# A nanobody against a bacterial DUF2203 family protein

Our target is a DUF2203 family protein from bacteria: MKRNPGKKRKQQLIQVWSYDQTIKALPYLLEVIRSLRENYLAMQFANHRLNKISQRKERPDRSAFIAKQEAQIDSEAASSKYSQDIAELESMGMFIASPGNGVVAIPFIEENNWLGLSWNFITRIM

Our starting nanobody, numbered sequentially along its chain: QVQLVETGGGLVQPGGSLRLSCTASGFTGDIYYMTWYRQAPGKQRELVAVISGYTGNANYTDSVRGRFTISRDNTKNMVYLQMNSLKPEDTAVYYCNVNSSSSWGQGTQVTVSS

Backbone model:
């Protein structure tokens, strides 16, 4: 399938953050990063459930069909929220380093260094 | 022991184009982002462009936005910088990096002159 022609690709500026800007926004940033991690993990868990149901060799029954549908719904919901969290973070100039650990990186002023954020702490990534 | 090899530099006239390539080898692990930097004589190395390994999102410094395009080949651990509408101010040695590693290649010289 060809690239989605409706997806808009803008050349986004590198958004250099100061340490002071980051500290002031930190409660908000950590909540979005926490949401990113939670929705990523929920998506992975729902996909794992789908894989287990799809690999079973037992007689299919109503219970298995319902479980598959529930896992599909859970996967779609988590994927949608995950995509929203990605868009939020990227609009602020962050780059996702590890969604499962809730770690992102941004460039900051000092010497073209990167500032790493996790949902529960700040670390400098250079 | 990450090794970075930059190629594709050269001498061009203003308004010309070049395509830089970077091969990363010896890297073990996920690539979260890849970057291009440049360093003009007597200046500090500066960010030019960055691309996300997870999403393909690309960001640029203001001086190159609209003229340069960073891209990558996910299957080959390669990153590219398409440089159009080149200006004398773009003259520099260009370097790539992966995950902001402490390893640097030799870079590739880009010279834009009449």
């Amino acid at each position: 399938m060809k690239r989605n022609p409706g997806k808009k690709r803008k050349q986004q500026l590198i958004q250099v953050w100061s340490y002071d800007q980051t500290i002031k926004a930190l409660p908000y940033l950590l909540e979005v990063i926490r949401s990113l991690r939670e929705n990523y993990l929920a998506m992975q868990f729902a996909n794992h459930r789908l894989n287990k149901i799809s690999q079973r060799k037992e007689r299919p029954d109503r219970s298995a069909f319902i479980a598959k549908q529930e896992a599909q719904i859970d996967s779609e919901a988590a994927s949608s929220k995950y995509s929203q969290d990605i868009a939020e973070l990227e609009s602020m100039g962050m780059f996702i380093a590890s969604p499962g650990n809730g770690v992102v990186a941004i460039p900051f002023i000092e010497e073209n260094n990167w500032l790493g954020l996790s949902w529960n702490f700040i670390t400098r990534i250079m | 022991q990450v090794q970075l090899v930059e190629t594709g530099g050269g001498l061009v006239q203003p308004g010309g184009s070049l395509r830089l390539s970077c091969t990363a080898s010896g890297f073990t692990g996920d690539i979260y982002y890849m970057t291009w930097y440049r360093q003009a004589p007597g200046k500090q190395r500066e960010l030019v462009a960055v691309i996300s390994g997870y999403t393909g999102n690309a960001n640029y410094t203001d001086s190159v936005r609209g003229r340069f395009t960073i891209s990558r080949d996910n299957t080959k651990n390669m990153v590219y910088l398409q440089m159009n509408s080149l200006k004398p101010e773009d003259t520099a040695v260009y370097y790539c990096n992966v995950n902001s590693s402490s390893s640097w290649g030799q870079g590739t010289q880009v010279t834009v002159s009449s």

Every structure and effect on binding here is a model's prediction, presumably a reasonable guess, but never a measurement.

## The CDR2 loop

We begin with N57H in the binder's CDR2, where the asparagine rests against target E90. For this variant, the predicted affinity holds steady. The histidine stays with E90 and adds a hydrogen bond to target Q12, which may do little more than replace one with water. We keep N57.

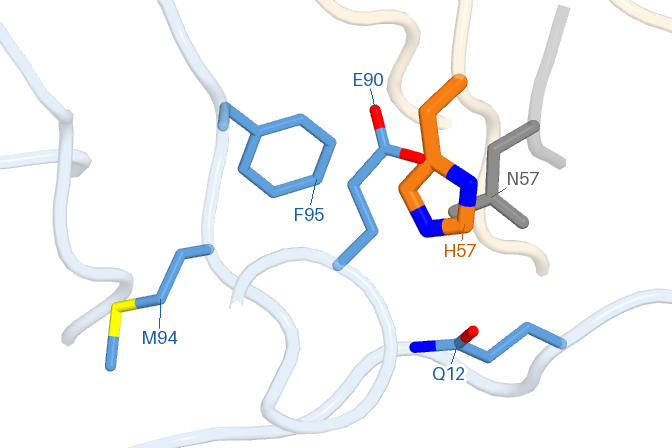
N57H beside target Q12 and E90, with the old side chain gray, the new one orange and target residues blue. Only one of the repeated predictions is pictured each time, with dashes for its possible hydrogen bonds; the text follows the consensus of the predictions, so the two can differ.

Two residues along, N59V replaces an asparagine that touches target Q12, L13, I14 and F95. Following this edit, the modelled complex is about as stable as before. Valine keeps all of these except L13, so the amide seems dispensable. The parent sequence, our best design so far, stays as it is.

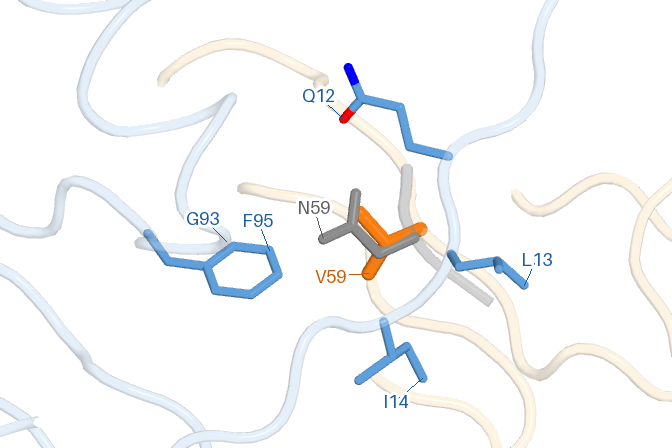
N59V with target Q12, L13, I14 and F95.

Also in CDR2, Y54R changes a tyrosine lying against target I96, A97 and P99. In silico, affinity falls far below that of the parent sequence. The model cannot place this binder with confidence. A flexible, charged arginine is probably a poor substitute for tyrosine on such a nonpolar patch.

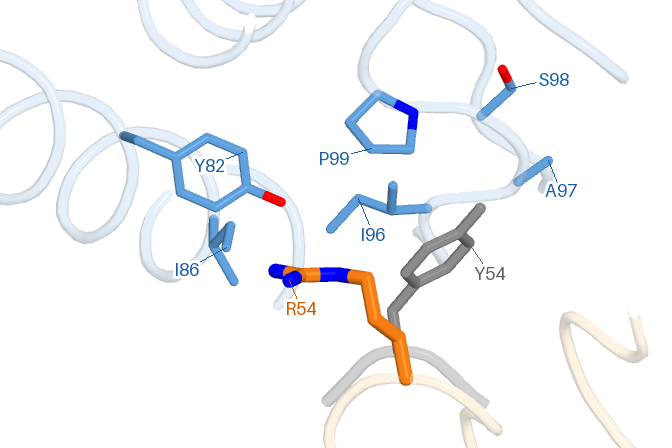
Y54R laid onto the parent's pose, near target I96, A97 and P99.

## The CDR1 aromatics

Now to CDR1, where Y33F takes the hydroxyl off a ring touching target A105 and W114. With the parent sequence as the baseline, the edit raises predicted affinity, and we carry it forward. The binder shifts, and F33 settles among target F95, I96, A97, A105 and L117. This hydrophobic patch likely prefers a ring with no polar group to bury.

Notice that other residues move too. Binder Y32 takes over target I96 and P99 from binder Y54, which now meets target Y82 and I86. Binder K43 reaches target W114, while binder N57 leaves target E90.

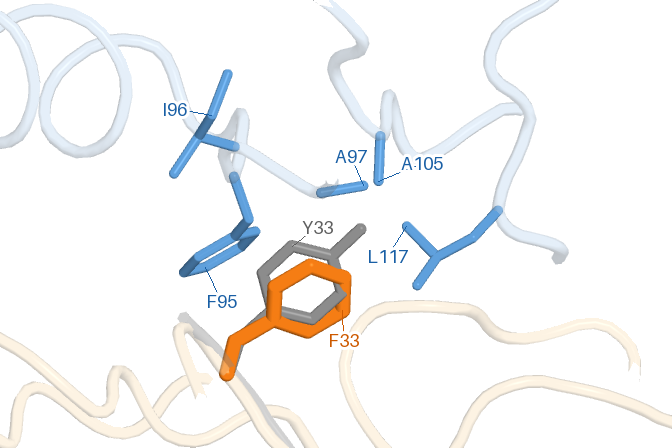
Y33F among target F95, I96, A97, A105 and L117, with the old binder laid onto the new pose.

F33R puts arginine in place of that same ring on the patch around target F95 and L117. The computed verdict is strongly detrimental. No reliable binding arrangement emerges, plausibly because a charge is costly to bury among nonpolar side chains.

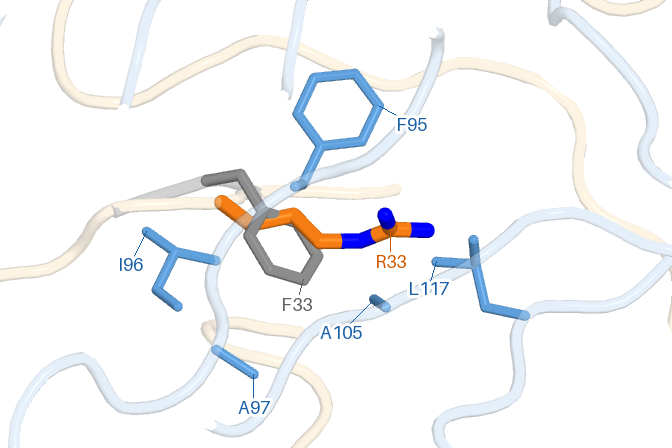
F33R laid onto the parent's pose, near target F95, A105 and L117.

Next door, Y32D replaces the tyrosine covering target I96 and P99. For this variant, predicted affinity declines steeply, and the binder's position becomes uncertain. Aspartate is short and charged, so it probably cannot cover that surface as a ring does.

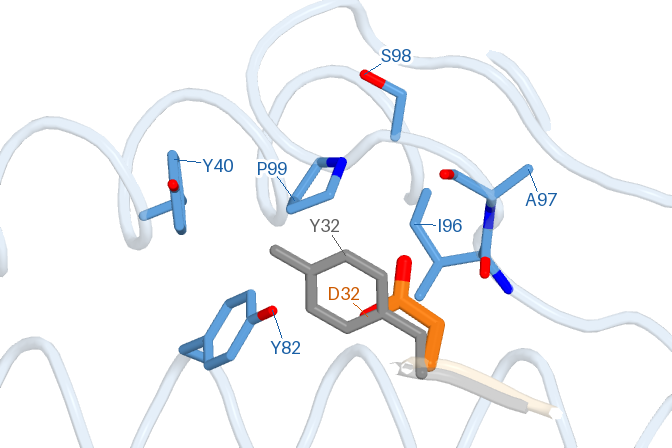
Y32D laid onto the parent's pose, near target I96 and P99.

## Across CDR2 and CDR1

A58S adds a hydroxyl to a CDR2 alanine that only grazes target Q12. Following the edit, the modelled complex is much less stable. Serine still just brushes Q12, but the binder shifts: its Y32 trades target I96 and P99 for A105, its F33 loses target I96, and its F33 and L47 meet target W114. The local contacts do not explain why so small an edit moves so much.

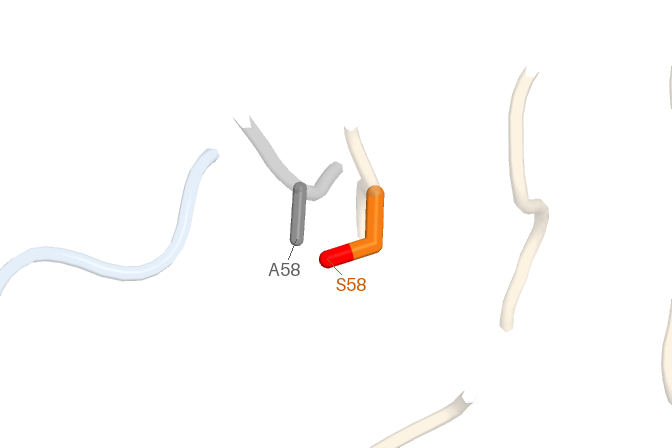
A58S, with no target residue close enough to be drawn.

T55I changes a CDR2 threonine that touches and hydrogen-bonds to E90, on a target helix. In silico, affinity drops far below the parent's, and the model finds no convincing placement. Isoleucine keeps the branched shape but is larger and lacks the hydroxyl, which likely deprives the glutamate of a polar partner.

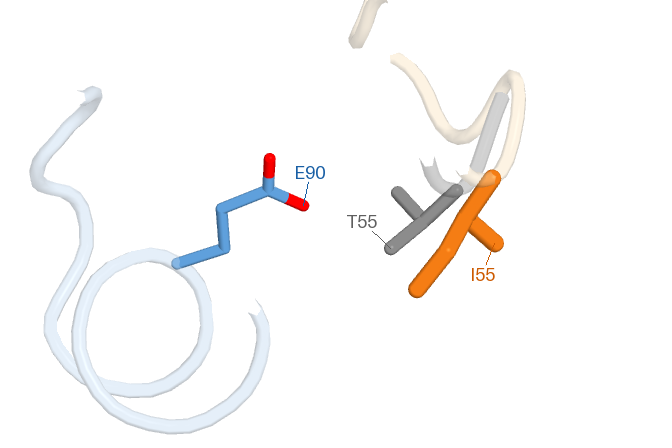
T55I laid onto the parent's pose, beside target E90.

Back in CDR1, F33S replaces the ring that sits on target F95, I96, A97, A105 and L117. Against the parent sequence, this greatly lowers expected affinity. The binder adopts a different pose, with its serine hydrogen-bonded to target Y28 and E88. Together with arginine and tyrosine, serine suggests that position 33 needs nonpolar bulk.

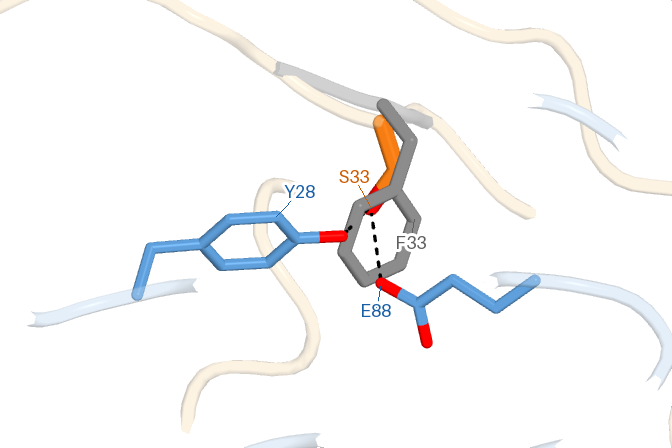
F33S with target Y28 and E88, the old binder laid onto the new pose.

Y54R comes up again, now with the CDR2 tyrosine lying against target Y82 and I86. The predicted verdict is severely detrimental, with no dependable pose to inspect. Arginine seems unable to stand in for tyrosine in either setting.

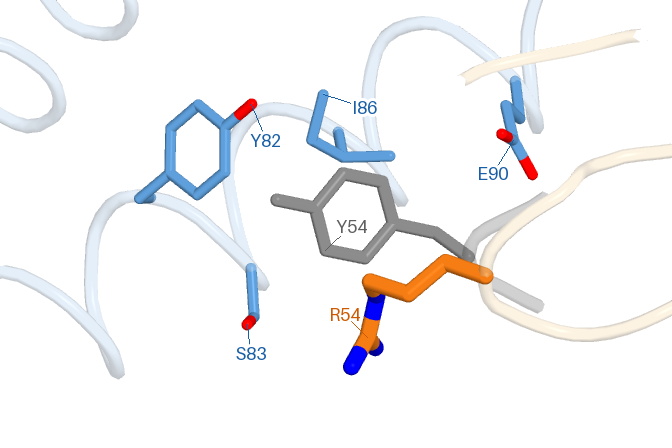
Y54R laid onto the parent's pose, near target Y82, I86 and E90.

Y32W enlarges the CDR1 ring over target I96 and P99. For this design, computed affinity holds steady. Tryptophan keeps P99 and exchanges I96 for target Y40 and A97, while binder N59 picks up target F95. Set beside aspartate, this suggests that an aromatic face matters more here than its size. We keep Y32.

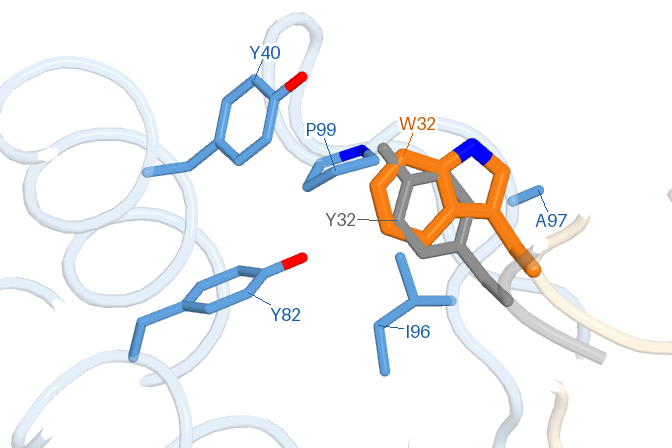
Y32W with target Y40, I96, A97 and P99.

## CDR3 and the base of CDR1

In CDR3, S100W replaces a serine touching target W119. Following the edit, the complex is predicted to be about equally stable. The tryptophan spreads across target A97, A105, W114, L115, G116 and I125. Binder Y37 gains a hydrogen bond to target W114, which binder K43 leaves, and binder L47 trades target L115 and L117 for W114. The gains and losses may simply cancel, and S100 stays.

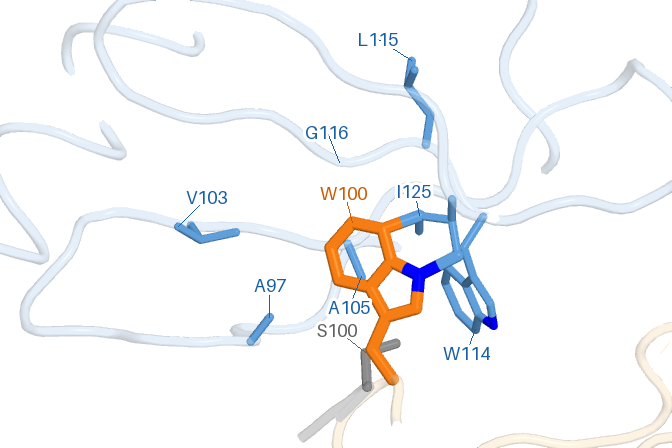
S100W with target A97, A105, W114, L115, G116 and I125.

T35W puts the same large ring in CDR1, where threonine only just reaches target L117. In silico, affinity declines sharply relative to the parent sequence. The model settles on no trustworthy arrangement, perhaps because there is too little room for tryptophan here.

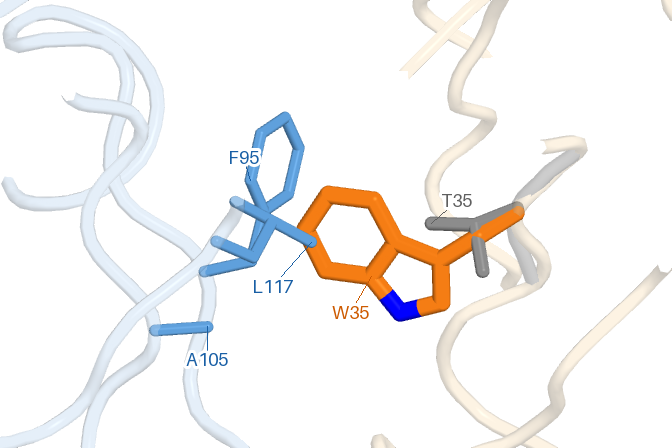
T35W laid onto the parent's pose, near target F95, A105 and L117.

## The flank and tip of CDR2

N59S shortens the side chain lying along target Q12, L13 and I14. This keeps predicted affinity near the parent's baseline. Serine retains Q12 and I14, and binder V50 gains target I14, but binder K43 loses target W114 and binder L47 loses target L115 and L117. A small residue appears tolerable, though we do not adopt it.

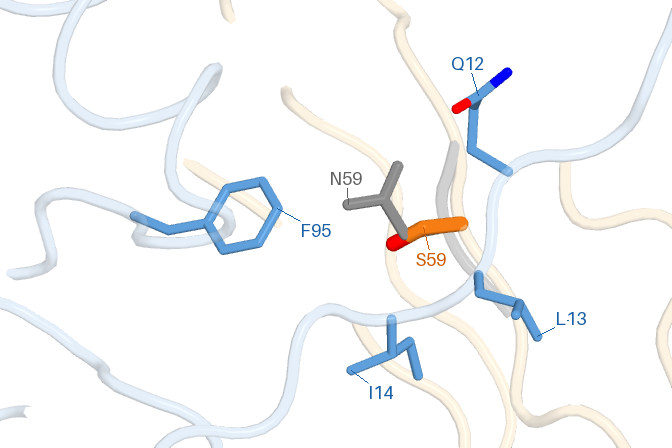
N59S with target Q12, L13, I14 and F95.

Y54F takes the hydroxyl off the tyrosine resting on target Y82 and I86. Modelled engagement of the target wanes dramatically, and no credible pose remains. The ring alone is apparently not enough, although the parent's contacts show no hydrogen bond to the target that would explain why.

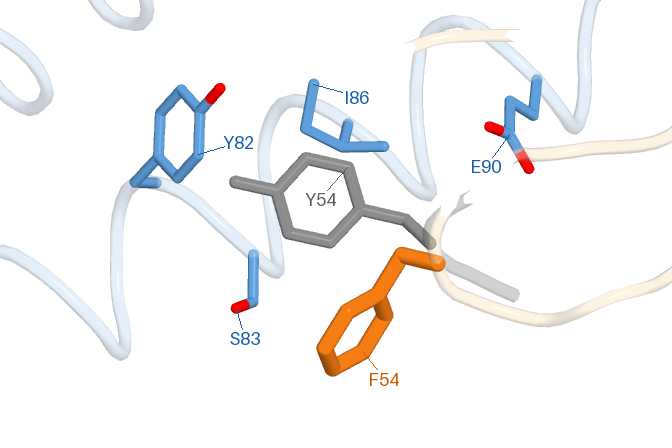
Y54F laid onto the parent's pose, near target Y82, I86 and E90.

N59T puts threonine in place of the asparagine along target Q12, L13 and I14. The computed verdict is beneficial, and the edit joins Y33F in the parent sequence. Threonine touches the same residues, and binder R65 comes near target K10, a like charge, so the contacts do not explain the gain. Since neither valine nor serine helps, branching and a hydroxyl may be useful together, although our valine result comes from the starting sequence.

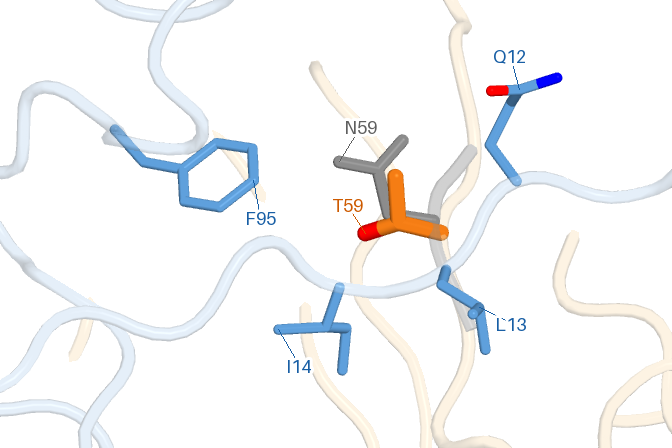
N59T with target Q12, L13, I14 and F95.

On this new parent, Y54F edits a tyrosine that now touches target I86. For this design, predicted affinity declines steeply. The binder shifts, and its F54 lands on target I96 and P99, which binder Y32 gives up. Binder F33 loses target I96, binder F33 and V50 meet target W114, and binder S52 meets target F95. The hydroxyl may help keep this ring away from the nonpolar patch that CDR1 otherwise covers.

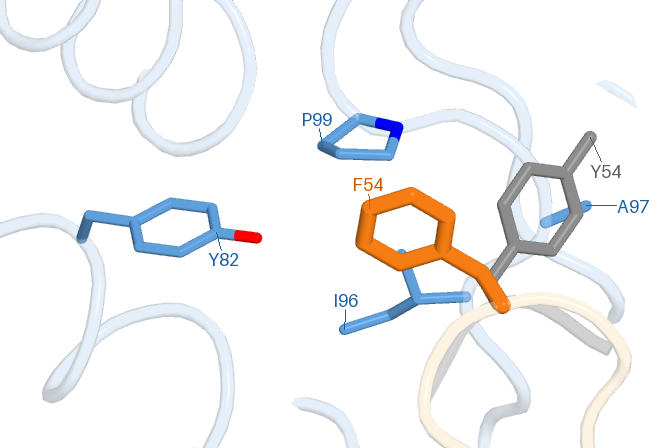
Y54F near target I96, A97 and P99, with the old binder laid onto the new pose.

## The whole interface

Our best design overall carries Y33F/N59T: QVQLVETGGGLVQPGGSLRLSCTASGFTGDIYFMTWYRQAPGKQRELVAVISGYTGNATYTDSVRGRFTISRDNTKNMVYLQMNSLKPEDTAVYYCNVNSSSSWGQGTQVTVSS

It is predicted to bind far better than the starting nanobody, with moderate confidence in the modelled interface.

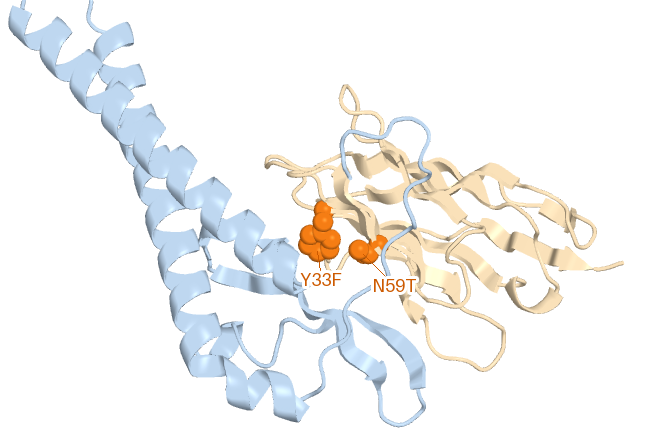
The whole final complex, with the target pale blue, the binder pale orange and the Y33F/N59T side chains as orange spheres.

So what does this target want from a binder? In CDR1, the predictions favor a nonpolar ring at position 33, on target F95, I96, A97, A105 and L117, and tyrosine or tryptophan at 32, over target P99. In CDR2, they favor tyrosine with its hydroxyl at 54, against target I86, a small hydrogen-bond donor at 55 for target E90, and threonine at 59 along target Q12 to I14. The framework, which we have not edited, also takes part: binder Y60 pairs its backbone with target Q12 and I14, and binder L47 does so with target L115.

The predictions argue against swapping the rings at binder positions 32, 33 and 54 for charged side chains, and against serine at 33 or 58, phenylalanine at 54, isoleucine at 55 and tryptophan at 35. And as histidine at 57 and tryptophan at 100 remind us, extra contacts alone need not raise predicted affinity.